Side-chain swaps in a nanobody against human RPB7

The nanobody covered a surface of RPB7, a subunit of human RNA polymerase II, built mostly from strands, with a helix and loops at its edges. Hydrophobic side chains lay there next to a group of acidic ones.

The target sequence was: MFYHISLEHEILLHPRYFGPNLLNTVKQKLFTEVEGTCTGKYGFVIAVTTIDNIGAGVIQPGRGFVLYPVKYKAIVFRPFKGEVVDAVVTQVNKVGLFTEIGPMSCFISRHSIPSEMEFDPNSNPPCYKTMDEDIVIQQDDEIRLKIVGTRVDKNDIFAIGSLMDDYLGLVS

The starting nanobody was: QLQLVESGGGLVQAGGSLRLSCTASGSTDTMGWFRQGPGKEREFVAYIVVGTGTIYYADSVKGRFTISRDNAKNTLYLQMNSLKSEDTAVYYCAAFNLEYYMKLVWGKGTRVTVSS

Structure prediction before any mutation:
Amino acid sequence: MFYHISLEHEILLHPRYFGPNLLNTVKQKLFTEVEGTCTGKYGFVIAVTTIDNIGAGVIQPGRGFVLYPVKYKAIVFRPFKGEVVDAVVTQVNKVGLFTEIGPMSCFISRHSIPSEMEFDPNSNPPCYKTMDEDIVIQQDDEIRLKIVGTRVDKNDIFAIGSLMDDYLGLVS
Amino acid sequence: QLQLVESGGGLVQAGGSLRLSCTASGSTDTMGWFRQGPGKEREFVAYIVVGTGTIYYADSVKGRFTISRDNAKNTLYLQMNSLKSEDTAVYYCAAFNLEYYMKLVWGKGTRVTVSS
């Protein structure tokens, strides 16, 4: 779920930052640009740990911007199939539950919600609930889910989850 | 809100030892130590994944520093041995919790001064 890995990122530097502090500027831009962002298949960057190499700058056509290739290491958040995590419900509708696991979106299909839970479109907010209303899942609730798959889409990653085990579902 | 309280910093002679502590006010998914020396940028020291116990060290401290955690007390430790003048820095505890997204929570820091 959490890993320490090598990554690469390109820093575009405006000419106004050229000077004796250029390397410090490149480093600060790296932290700002990568920390808290998704790298796609490697997941979300939590913290940069080392800057291994700042390569030679490549002058860009036109306005004199310079592109610096940077190699670095970071702690990343990258969940995998089979992991059990807590998430916050952000939207409830007839097709399922939309949730967030920290920075990562996770969808739970209606078919991955226990059949004893029925969608109630008429409640405010909409919910999934048991017939006896002992359990109600609605927006802003915390739930425990199992990741059944992940999908990488360019520079993004999201999960597909399930509530189909006894230890899964509403946390509170 | 998650809060971190460091302790254990001080003045120590080169070759000496110190143990830093960091107590978290709530649950954490990862915890670690970073440091910032005079006129230097933030430097990674050590990091632990709470659930698995997986540990990472910076090359500059491997073999000299040991990170550990008391799960019952929610307390992170850094045992620093064979201290050198270049270890002089403010040491920051950092923690990550998935509920607070991709932002590390930082302590106020504890100062370590290594004299020759």

Residues are numbered sequentially along each chain, without an antibody numbering scheme. Nothing was measured in a laboratory: every structure and outcome was a computed prediction. Each step altered the parent sequence, the best design up to that point, and its swaps were carried forward only where stated.

Step 1 combined L98W and M102L. Binder L98 had rested on target F2 and F77, and binder M102 on target F44, I46 and P103. The variant ranked lower than the parent sequence. The tryptophan spread onto target F44, I46, G102 and P103 as well, while the new leucine reached only P103. Broader coverage at position 98 was not enough, though either swap could have caused the loss.

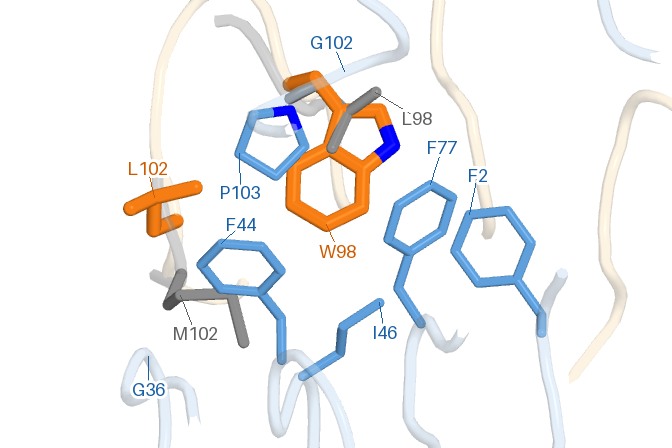
L98W and M102L near target F2, F44, I46, F77 and P103, with the old binder laid onto the new pose, old side chains gray, new ones orange and target residues blue. The close-ups each come from a single predicted structure, whose polar contacts are dashed; the discussion ignores those that don't recur across predictions.

Step 2 made M102Q and L104M, replacing two side chains that had both touched target I46. The ranking was essentially unchanged. Binder M104 stayed on I46, but Q102 found no lasting partner. This suggested that the hydrophobic contacts of binder M102 were dispensable, at least in this pairing.

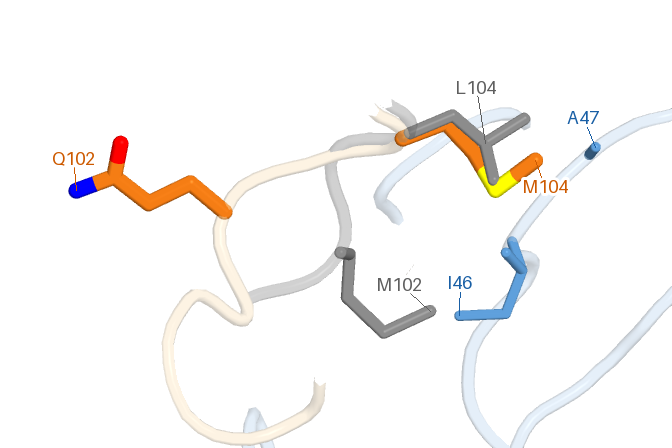
M102Q and L104M beside target I46 and A47, with the old binder laid onto the new pose.

In step 3, L98P replaced the leucine on target F2 and F77, and E99V removed a negative charge near target E142. The result was a far poorer predicted binder, which could not be placed reliably on the target. Proline restricts the backbone and lacks an amide hydrogen, so it may have distorted the binding loop, although it was not tried alone.

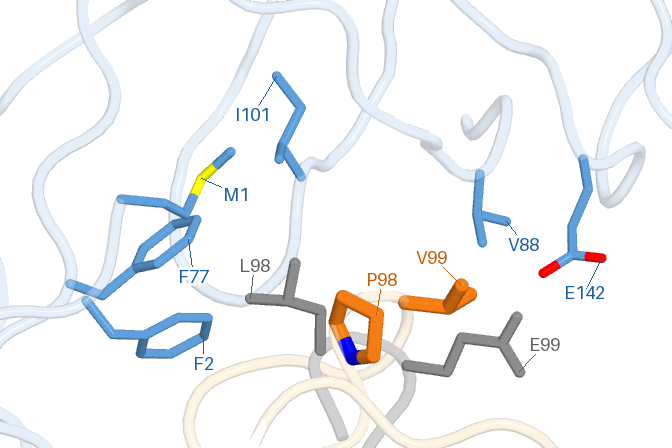
L98P and E99V with target F2, F77, V88 and E142.

Step 4 was the single swap L104Y, at a leucine that lay against target I46. It scored far below the parent sequence. No dependable binding arrangement emerged, perhaps because a long, rigid aromatic side chain could not fit a space that had accepted leucine and methionine.

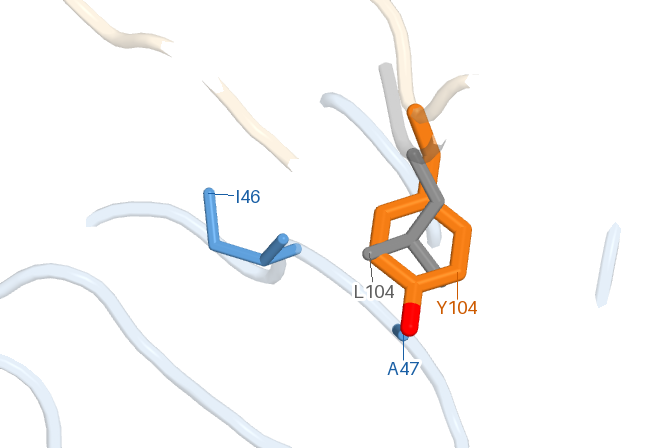
L104Y beside target I46 and A47.

Step 5 introduced T30Y in the first binding loop, where threonine had touched target F2. This variant ranked far lower, and its position on the target became uncertain. Binder D29, V49, F96 and L98 also surrounded F2, so there may have been little room for another ring.

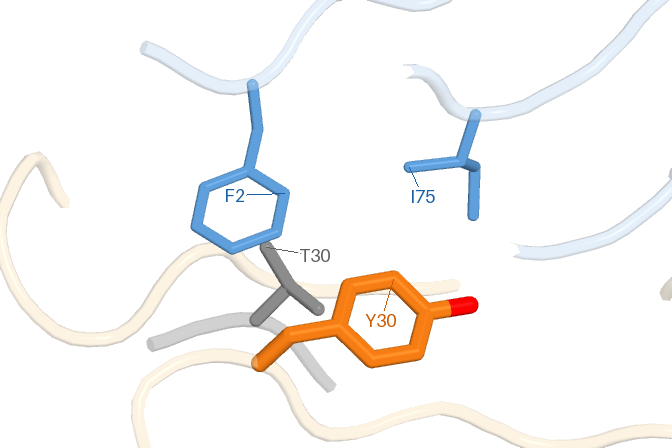
T30Y near target F2 and I75.

Step 6 paired E99V with Y101T. Binder E99 had sat near target E142, while Y101 had hydrogen-bonded to target E100 and leaned on G102 and P103. The pair scored about level with the parent sequence. The valine settled against target D86 and E142, and binder Y100 gained a hydrogen bond to E142, but the threonine only grazed G102. Gains and losses may have cancelled.

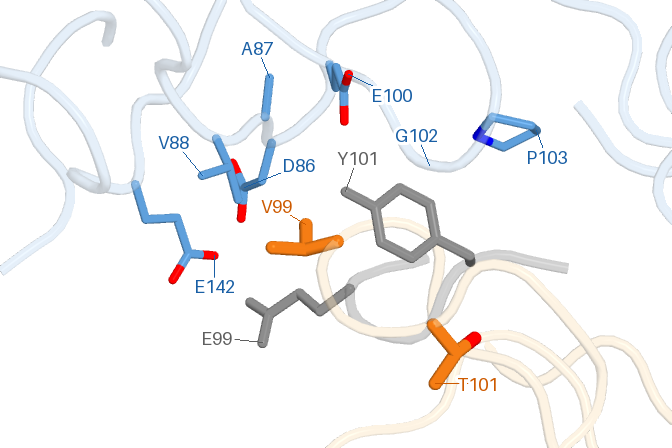
E99V and Y101T among target D86, E100, G102, P103 and E142.

Step 7 took M102L alone, changing the methionine that lay across target F44, I46 and P103. It was a poorer predicted binder. Leucine kept only P103, and binder R42 lost its salt bridge to target E35. Since glutamine had given up more packing in step 2 without penalty, the branched shape of leucine may have mattered more than the missing contacts.

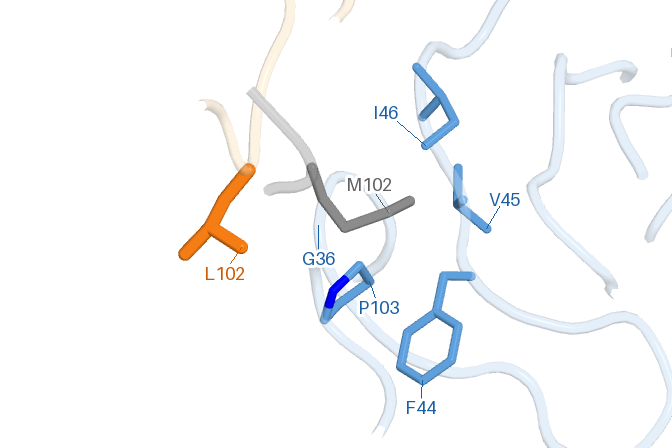
M102L near target F44, I46 and P103.

Step 8 brought together F96M, at a ring touching target F2 and I46, and E99Y, next to target E142. The design fell far below the parent sequence in rank and gave no trustworthy model of the complex. Losing a ring on the hydrophobic patch or adding one at the acidic edge could each have been responsible.

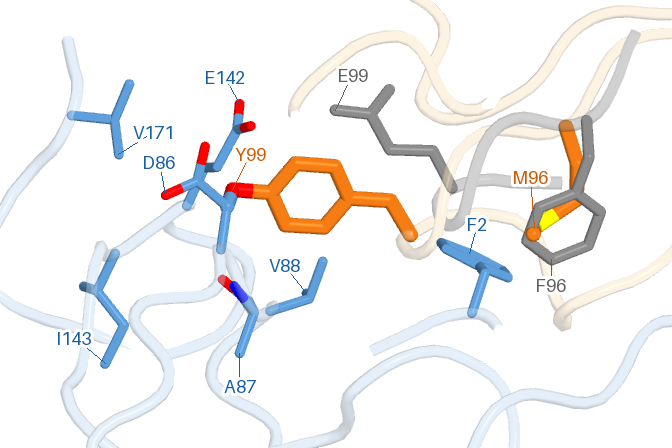
F96M and E99Y with target F2, D86, V88 and E142.

In step 9, E99N put a neutral amide in place of the acid facing target E142. The design held about the same rank. Asparagine formed a hydrogen bond to E142, so relieving this apparent charge repulsion seemed to be worth little on its own.

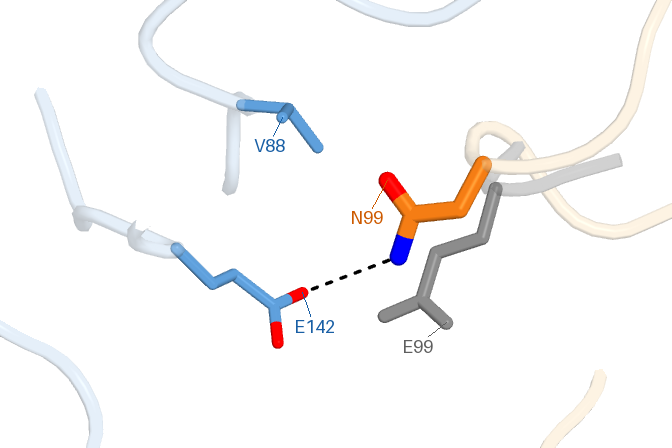
E99N beside target V88 and E142.

Step 10 combined E99V, again beside target E142, with M102K, at the methionine on target F44, I46 and P103. This was a better predicted binder and became the parent sequence. Binder K102 formed a salt bridge with target E100 while still touching P103. Binder V99 met target D86 and E142, and binder Y100 engaged target V88 and E142. Lysine probably suited this boundary because its hydrocarbon stem could lie along the target loop while its charged tip reached an acid.

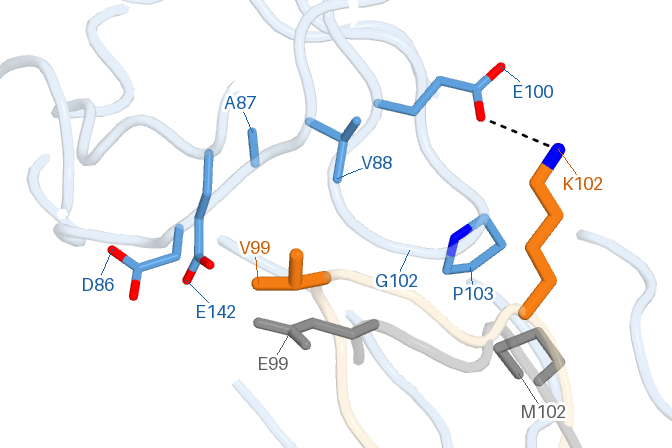
E99V and M102K among target D86, E100, P103 and E142.

Step 11 applied K102M to the lysine paired with target E100, leaving V99 in place. The variant was expected to be a much weaker binder. Methionine made no stable contact, and the hydrogen bond from binder Y100 to target E142 disappeared. This single swap showed that the parent sequence depended on the lysine, plausibly through its charge.

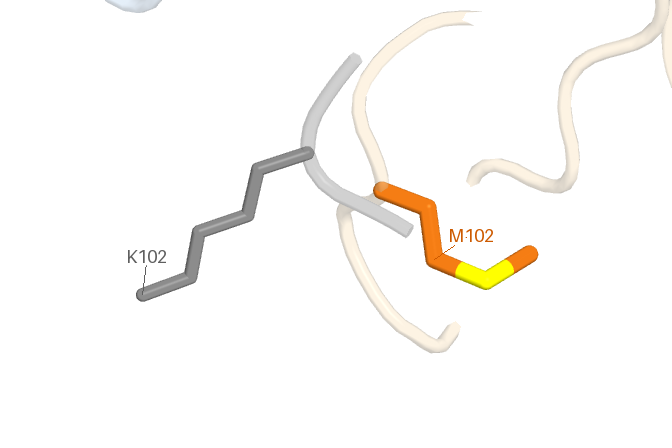
K102M, with the old binder laid onto the new pose and no target residue close enough to draw.

Step 12 enlarged two side chains with V49Y and Y100W. The valine had touched target F2, and the tyrosine had rested on target V88 and hydrogen-bonded to E142. There was no appreciable change in rank. Binder Y49 added hydrogen bonds to the backbone of target F2 and Y3, whereas W100 kept V88 but lost the bond to E142, possibly an even trade.

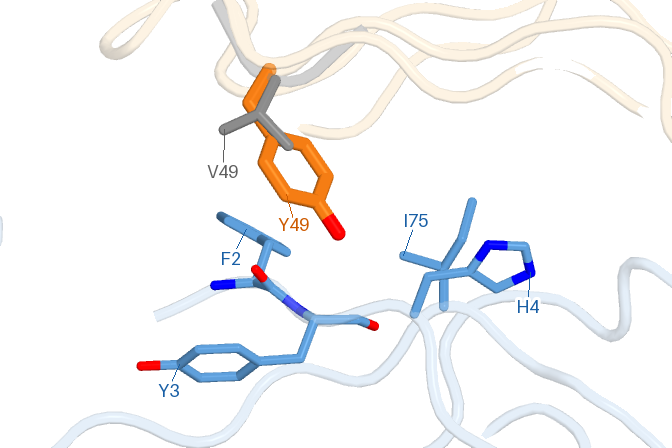
V49Y near target F2, Y3, H4 and I75.

Step 13 made V99A, at the valine against target D86 and E142, and Y100R, at the tyrosine on target V88 and E142. It scored slightly above the parent sequence, and both swaps were carried forward. Alanine kept the valine's partners. Arginine stayed on V88, formed salt bridges with target D140 and E142, and hydrogen-bonded to the D140 backbone. Charge pairing was a likely source of the small gain, though the swaps were not separated.

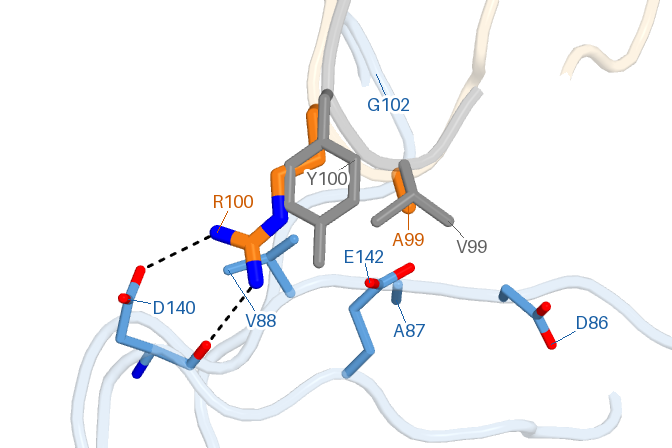
V99A and Y100R among target D86, V88, D140 and E142.

Step 14 joined Y101F with K102I. In the parent sequence's model, binder Y101 now only brushed target G102 and P103, while K102 lay against both. The variant ranked far lower. The nanobody shifted on the surface, its F101 meeting target G36, I46, G102 and P103 while the isoleucine held no consistent contact. Loss of the lysine was the likelier cause, given step 11, but the phenylalanine may have contributed.

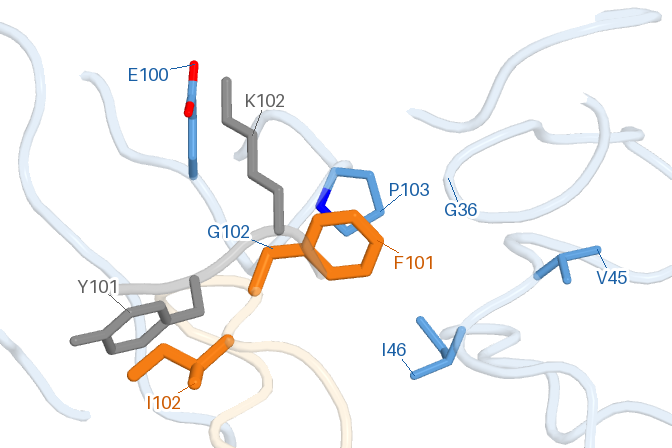
Y101F and K102I near target G36, I46, E100, G102 and P103.

Step 15 tried Y101T alone, at the same tyrosine skimming target G102 and P103. The design ranked higher and became the parent sequence. Threonine made only glancing contact with G102, and no new interaction clearly explained the gain. The same swap had been part of a neutral pair in step 6, when the tyrosine was more engaged, so its value may have depended on its neighbours.

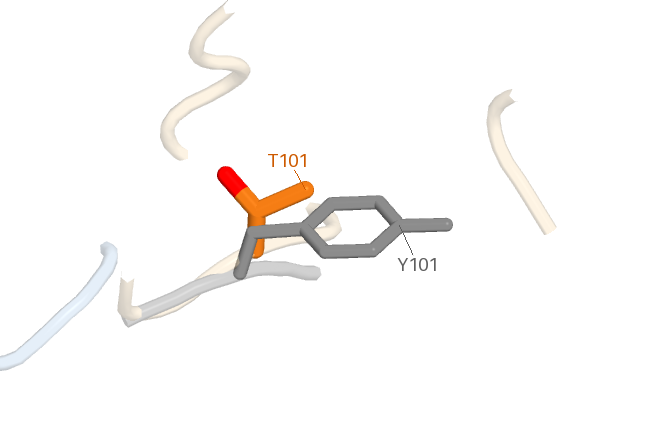
Y101T, with no target residue near enough to be shown.

In step 16, L98N replaced a leucine that nestled against target F2, F77 and I101 and shared a backbone-to-backbone hydrogen bond with target G102. A much weaker binder was predicted. Asparagine preserved that bond and still touched both rings, but it lost I101. Burying a polar amide in this hydrophobic spot was probably costly, even though it is close to leucine in size.

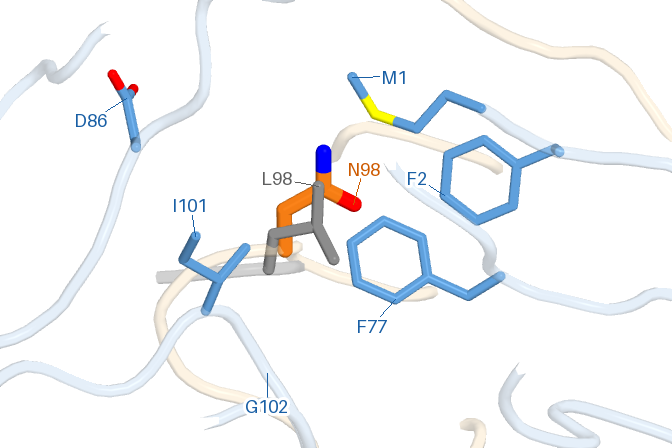
L98N among target F2, F77, I101 and G102.

Step 17 changed that leucine with L98S and added A99H, where alanine had touched target D86, A87 and E142. The pair scored below the parent sequence. Serine retained target F77 and the backbone bond but lost F2 and I101, while histidine kept the alanine's partners and hydrogen-bonded to E142. Reduced hydrophobic packing was the probable cost. The drop was milder than with asparagine, perhaps because serine buried less polar surface or because histidine partly compensated.

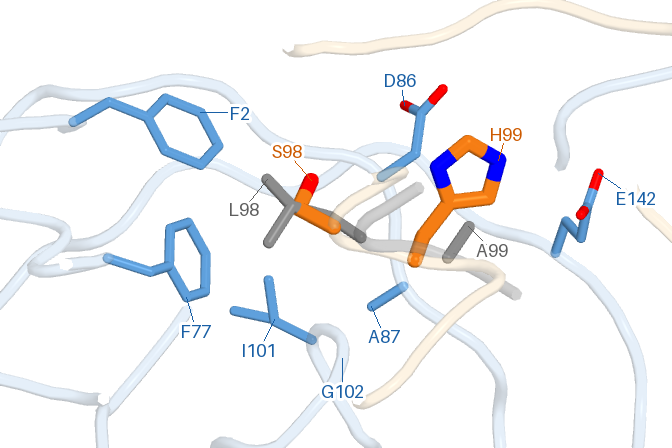
L98S and A99H with target F2, F77, D86, I101 and E142.

Step 18 combined Y56N and K102Y. Binder Y56 had covered target H4 and I75, and K102 had formed a salt bridge with target E100 while touching G102. This was a far poorer predicted binder, with no reliable placement on the target. The result fitted the earlier costs of removing the lysine, although losing the ring at position 56 could also have mattered.

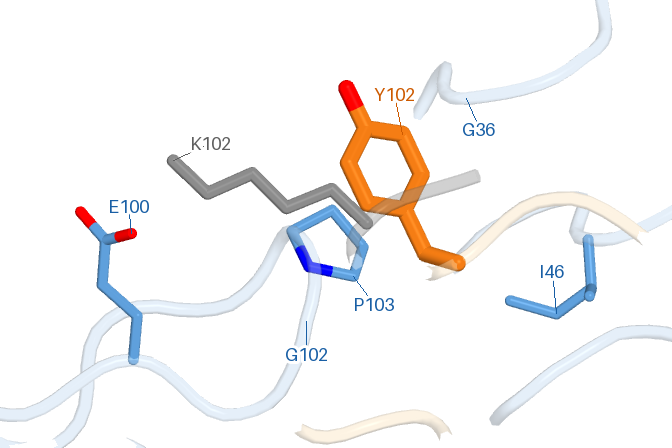
K102Y near target I46, E100, G102 and P103.

The best design overall came from step 15 and differed from the start by E99A, Y100R, Y101T and M102K. It ranked far higher than the starting nanobody, and its interface was predicted with moderate confidence.

Its sequence was: QLQLVESGGGLVQAGGSLRLSCTASGSTDTMGWFRQGPGKEREFVAYIVVGTGTIYYADSVKGRFTISRDNAKNTLYLQMNSLKSEDTAVYYCAAFNLARTKKLVWGKGTRVTVSS

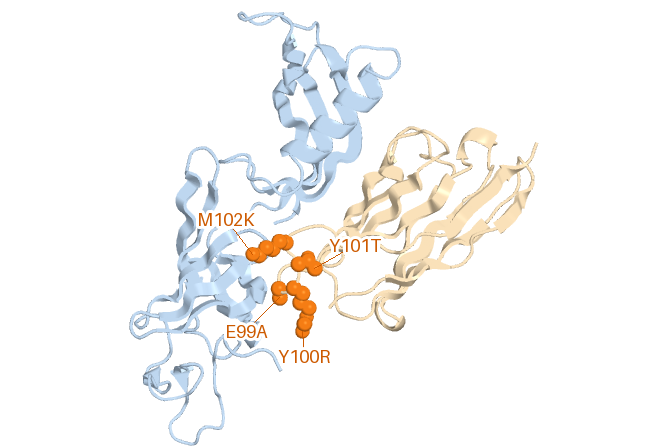
The whole final complex, with the target pale blue, the binder pale orange and the side chains that differ from the start as orange spheres.

Taken together, the predictions favored a hydrophobic centre with positive charges beside it. In the best design, binder L98 lay on target F2, F77 and I101, binder F96 on target F2 and I46, and binder L104 on target I46 and A47, while binder Y47 and Y56 covered target I75. Single swaps gave the clearest support to leucine at position 98 and to lysine at position 102, within reach of target E100. Arginine at binder position 100, facing target E142, had more modest support together with alanine at 99. In that setting, threonine was preferred to tyrosine at 101.

The changes to avoid, by these predictions, were polar residues and probably proline at binder position 98, tyrosine at 30 or 104, and hydrophobic or aromatic replacements for K102. Extra contacts alone did not reliably raise a design's rank. The favored side chains fitted the hydrophobic patch without crowding it or brought a positive charge to the acids at its edge.